Nanobody substitutions against a bacterial 1,4-alpha-glucan branching enzyme

The starting design is a 119-residue nanobody that rests CDR1 and CDR2 against a helix of its target and runs CDR3 alongside a target loop. The target is a bacterial 1,4-alpha-glucan branching enzyme, possibly just one domain of it. All structures and outcomes here come from computation, not measurement.

Target sequence: MAQANKITDHDRIRRWAEERGGRPARVRDTAGRGGGGVLRFDFQEKDEALEEIPWDEFFRIFDENKLALLEQDETASGKTSRFSKFVNR

Starting design: QVQLVESGGGLVQPGGSLRLSCAASGSISSFNSIGWYRQAPGEQRESVASMYSRGSTSYADSVKGRFTISRDNAKNTVALQMNSLKPEDTAVYYCHAILGKYDELDDYWGQGTQVTVSS

Residues are numbered sequentially along each chain, not by an antibody scheme. Binder S47 and S58 hydrogen bond to target R15, and binder S56 to target E18, while binder N32, S33 and Y52 cover target E18 to G21. In CDR3, D103 and L105 pair backbones with target R82 and T80. Each step modifies the parent sequence, the best design so far.

Step 1 makes N32Y and S33R in CDR1, where N32 lies against target R20 and G21, and S33 against target E19. The variant ranks far worse. It has no reliable pose, so new contacts are unknown, but the larger side chains may crowd the end of the helix.

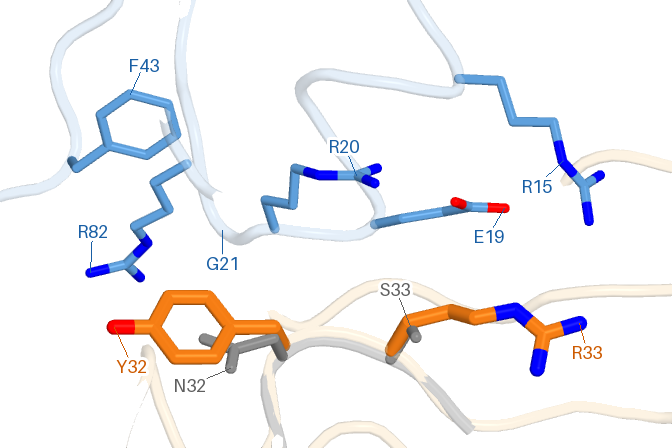
N32Y and S33R overlaid on the parent pose near target E19, R20 and G21, with old side chains gray, new ones orange and target residues blue. These views use one predicted model apiece and draw its polar contacts as dashes; the discussion ignores those that don't recur across predictions.

Step 2 pairs N32Y with S33Y, replacing the same contacts with target E19 to G21. Predicted binding is much weaker. No dependable placement emerges, possibly because adjacent rings need more room than this patch offers.

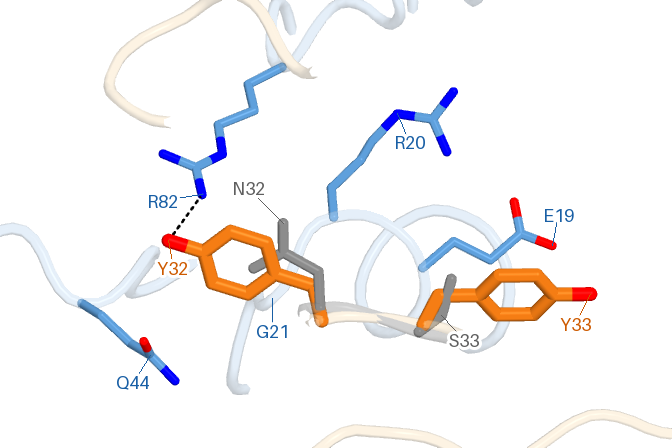
N32Y and S33Y beside target E19, R20, G21 and Q44.

Step 3 combines S50Q in CDR2 with L105S in CDR3. S50 only grazes target R15, whereas L105 nestles against target R20, T80 and R82. This design ranks worse. Q50 finds no lasting partner, and S105 keeps the backbone bond and the R82 contact but stops packing against R20 and T80. The binder shifts, taking CDR1 off the helix. Lost leucine packing is a plausible cause, though S50Q may contribute.

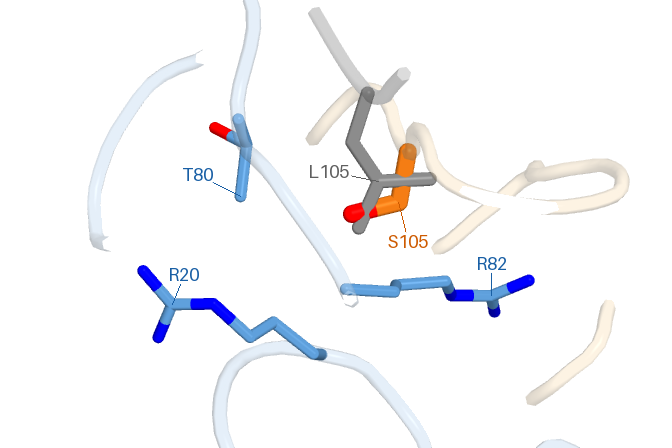
L105S among target R20, T80 and R82.

Step 4 makes I98L, at a CDR3 position that just brushes target E19. Predicted binding is far weaker. L98 packs against target E19 and T80, while framework S47 loses its hydrogen bond to target R15. Moving the side chain's branch point may disturb the seating of CDR3, but the contacts hardly explain so large a drop.

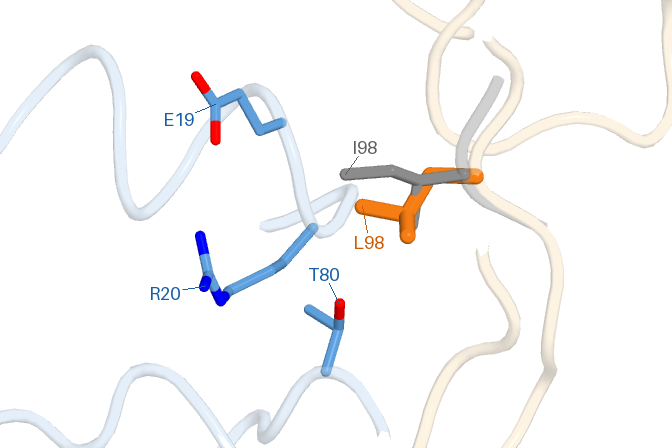
I98L near target E19, R20 and T80.

Step 5 introduces S33T and D103N. S33 touches target E19, and D103 shares a backbone hydrogen bond with target R82. The pair ranks much worse, and its pose is uncertain. The added methyl may not fit at 33, or removing a negative charge near R82 may be costly.

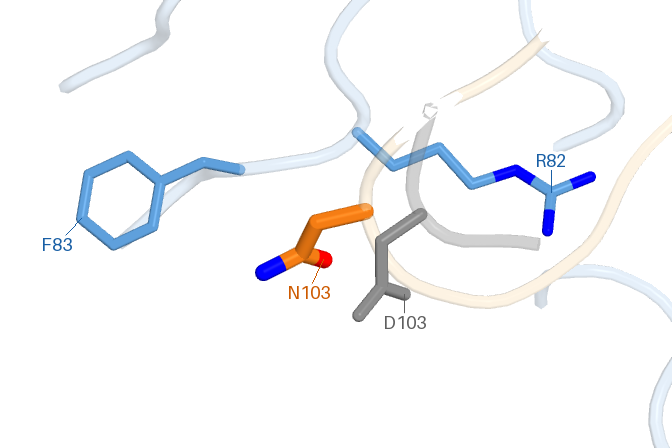
D103N beside target R82 and F83.

Step 6 joins Y52R to I98L. In CDR2, Y52 lies over target E18 and E19, while I98 scarcely reaches E19. Predicted binding is weaker. In a shifted pose, binder R52 hydrogen bonds to the backbone of target G21 and D42 but sits near the positive R23, and L98 meets target R20. Binder S53 gains bonds to target E45, yet these apparently cannot offset the like charges and CDR1's lost packing on the helix.

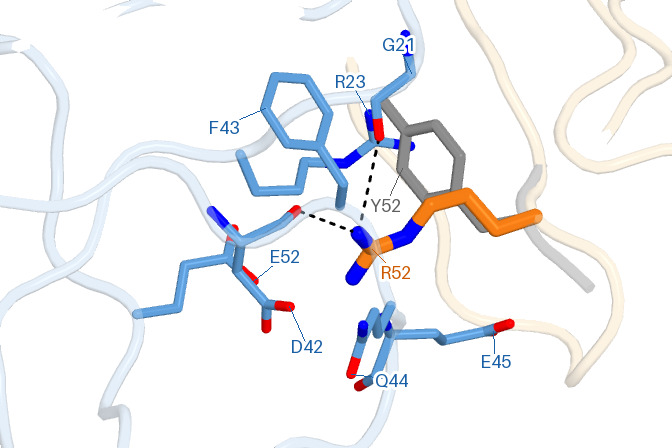
Y52R near target G21, R23, D42 and E45, with the parent overlaid on the new pose.

Step 7 makes S33D, against target E19, and G100F, where CDR3 lightly touches target R82. The result ranks far worse, with no trustworthy pose. Aspartate may repel E19, and phenylalanine may prevent a loop shape that glycine allows.

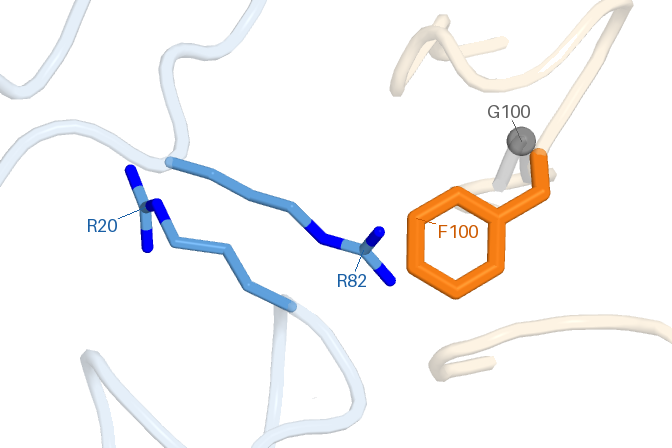
G100F overlaid on the parent pose near target R20 and R82.

Step 8 brings in S58Y and Y102H. S58 in CDR2 hydrogen bonds to target R15, and Y102 in CDR3 has a backbone hydrogen bond to target R82. The variant ranks better and becomes the parent sequence. Y58 now packs against R15, and H102 retains the backbone bond. An aromatic ring offers arginine a broad surface, which may explain the gain, although neither substitution is tested alone.

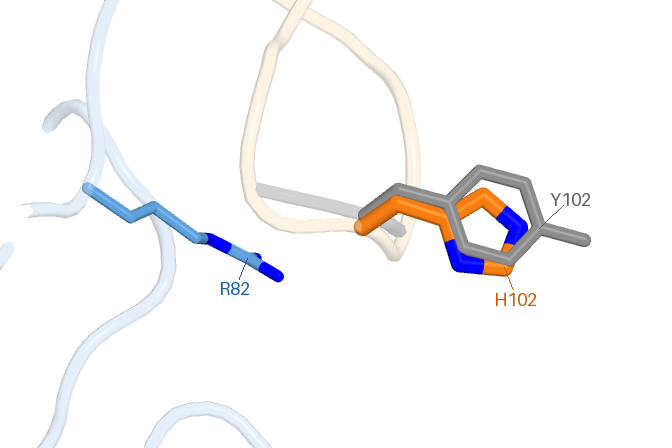
Y102H beside target R82.

Step 9 makes N32W, next to target R20 and G21, and Y58W, on target R15. Predicted binding is stronger, and both substitutions are carried forward. W32 keeps the old contacts and reaches target Q44, while W58 stays on R15. Binder K101 loses its backbone bond to target R82, but wider packing by one or both rings probably outweighs that.

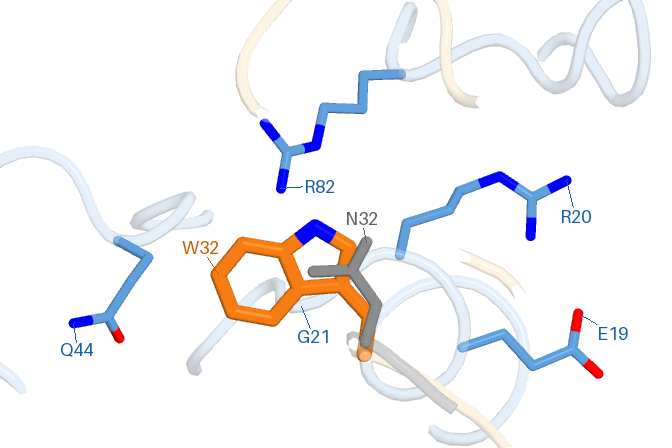
N32W with target R20, G21 and Q44.

Step 10 changes CDR3 with E104Q and D106Y. E104 hydrogen bonds to target T75 and S77 and leans on K79, while D106 forms a salt bridge with that lysine. This ranks far below the parent sequence, and the binder cannot be placed reliably. Removing both negative charges around K79 likely loosens the loop's hold.

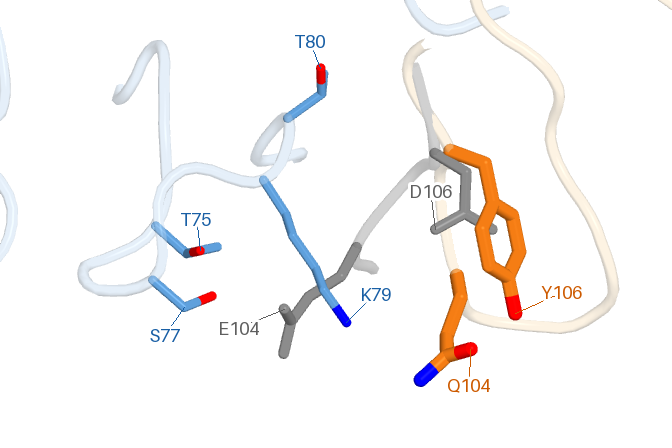
E104Q and D106Y near target T75, S77, K79 and T80.

Step 11 is G100K alone, replacing the glycine that skims target R82. Much weaker predicted binding follows. K100 makes no consistent contact. Binder I98 gains packing on target E19, and E104 a salt bridge to target K79, but D103 loses its backbone pairing with R82, and packing on target Q44 and T75 goes too. These scattered changes suggest that glycine supports the shape of CDR3.

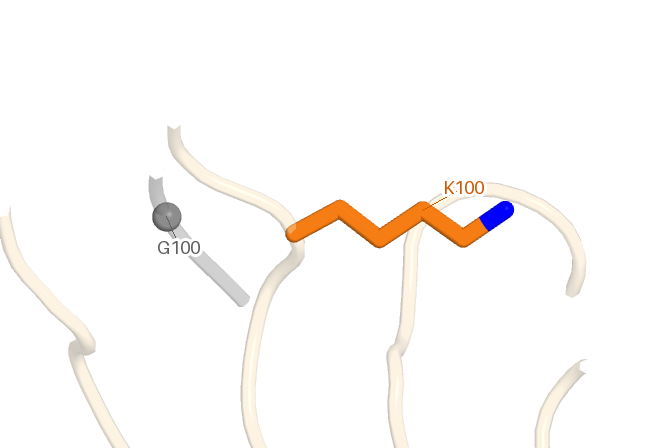
G100K, with no target residue near enough to draw.

Step 12 makes Y52E and I98E, replacing a ring that covers target E18 and E19 and a side chain at the fringe of E19. The design ranks much worse. Its pose is unresolved, but repulsion is a reasonable inference, since both new glutamates would face an acidic patch.

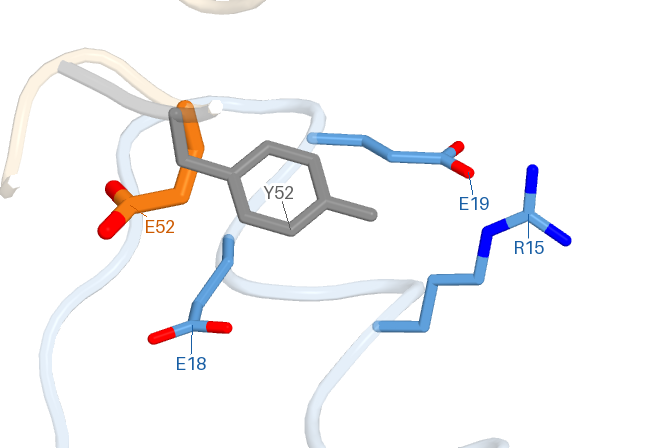
Y52E overlaid on the parent pose near target R15, E18 and E19.

Step 13 tests L105Y, at the leucine lodged among target R20, T80 and R82. Predicted binding weakens sharply, and no clear pose is found. The space between the arginines may suit a compact aliphatic group better than a long, rigid ring.

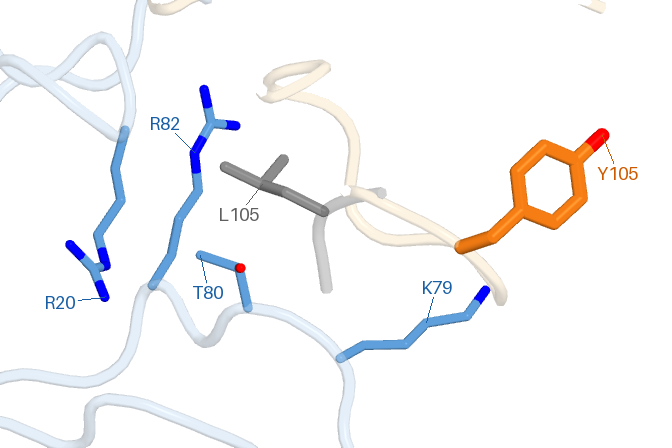
L105Y overlaid on the parent pose among target R20, T80 and R82.

Step 14, W58E, replaces the ring resting on target R15. It ranks far worse and yields no dependable pose. Glutamate could in principle pair with arginine, so the result suggests that packing surface matters more here than opposite charge. Nearby target D11 might also repel it.

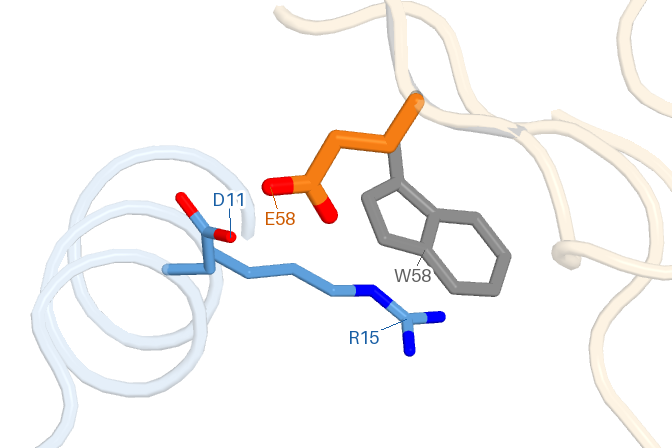
W58E overlaid on the parent pose near target D11 and R15.

Step 15 combines K101S and D106I. K101 has only marginal contact with target R82, while D106 holds the salt bridge to target K79. Predicted binding is far weaker. S101 remains marginal and I106 has no stable partner. Binder D103 also loses its backbone bond to R82, and E104 its hydrogen bond to target S77. The salt bridge may help align this stretch, though K101S could share responsibility.

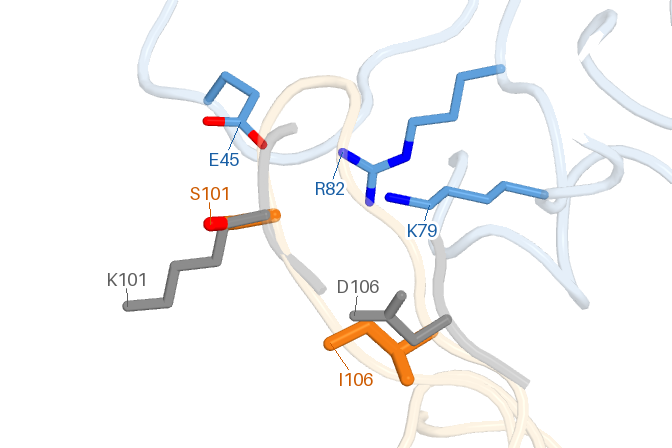
K101S and D106I near target E45, K79 and R82.

Step 16 makes L105Q and D107N. L105 packs among target R20, T80 and R82, and D107 hydrogen bonds to T80. The variant ranks much worse, without a settled pose. A polar amide probably replaces leucine's packing poorly, but the lost charge at 107 may matter too.

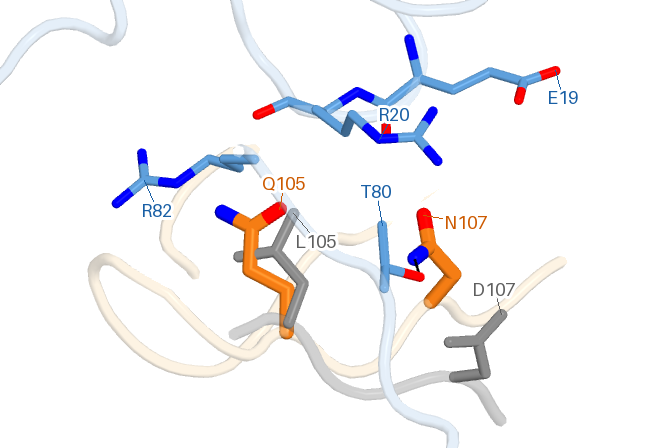
L105Q and D107N near target E19, R20, T80 and R82.

Step 17 pairs W32Y with L105G. W32 covers target R20, G21 and Q44, and L105 also meets R20, along with T80 and R82. The predicted loss of binding is large, and the placement is uncertain. Both side chains shrink, which likely strips packing from around R20.

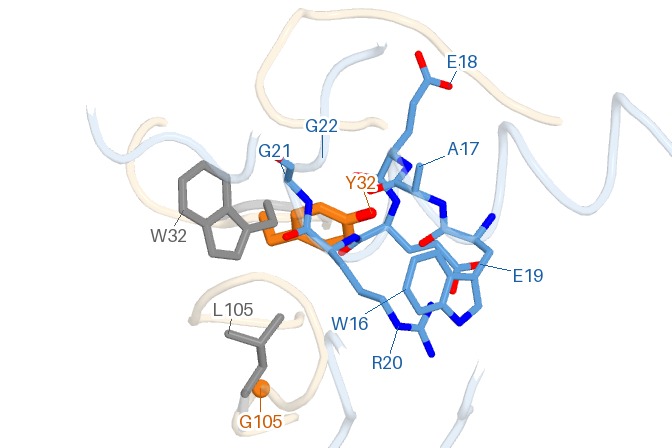
W32Y and L105G overlaid on the parent pose beside target W16 to G22.

Step 18 makes R54A in CDR2. R54 forms a salt bridge with target E52, but also presses against the like-charged target R23. The design ranks better and becomes the parent sequence. A54 still touches R23, and binder H102 gains hydrogen bonds to target E45. Relief of repulsion seems to be worth more than the salt bridge.

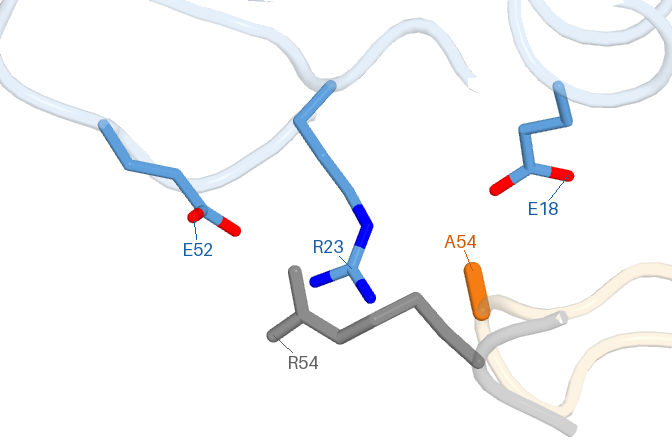
R54A near target E18, R23 and E52.

Step 19 introduces S50D, at the edge of target R15, and L105V, among target R20, T80 and R82. Predicted binding is much weaker, with no reliable pose. Valine may be too short to fill leucine's place, and aspartate may be hard to accommodate at 50.

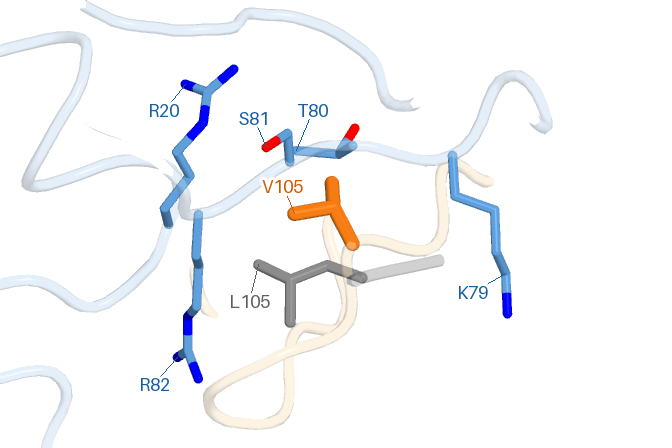
L105V overlaid on the parent pose near target R20, T80 and R82.

The best design overall comes from step 18. It carries N32W, R54A, S58W and Y102H, ranks far better than the start, and has a confidently predicted interface.

Final design: QVQLVESGGGLVQPGGSLRLSCAASGSISSFWSIGWYRQAPGEQRESVASMYSAGSTWYADSVKGRFTISRDNAKNTVALQMNSLKPEDTAVYYCHAILGKHDELDDYWGQGTQVTVSS

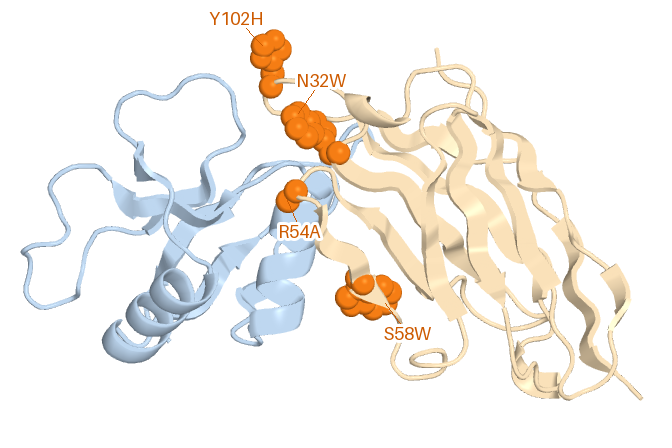
The final complex, with the target pale blue, the binder pale orange and side chains that differ from the start as orange spheres.

Along the target helix, the predictions favor aromatic packing: binder W58 on target R15, W32 on target R20, G21 and Q44, and Y52 over target E18 and E19. Binder S33 keeps a small side chain against the helix, while S47 and S56 supply hydrogen bonds. Facing target R23, a small neutral residue at 54 is preferred to arginine.

Along the target loop, they favor a CDR3 that pairs backbones with target T80 and R82, with leucine at 105, isoleucine at 98 and glycine at 100. They also favor keeping binder D103, E104, D106 and D107, which run beside target K79, T80 and R82, although the evidence for these acids, as for H102, comes only from paired substitutions.

The predictions argue against glutamate at 58, tyrosine at 105, lysine at 100 and even leucine at 98. Less directly, they discourage enlarging binder position 33, putting a charge at 52, and making 105 smaller or more polar.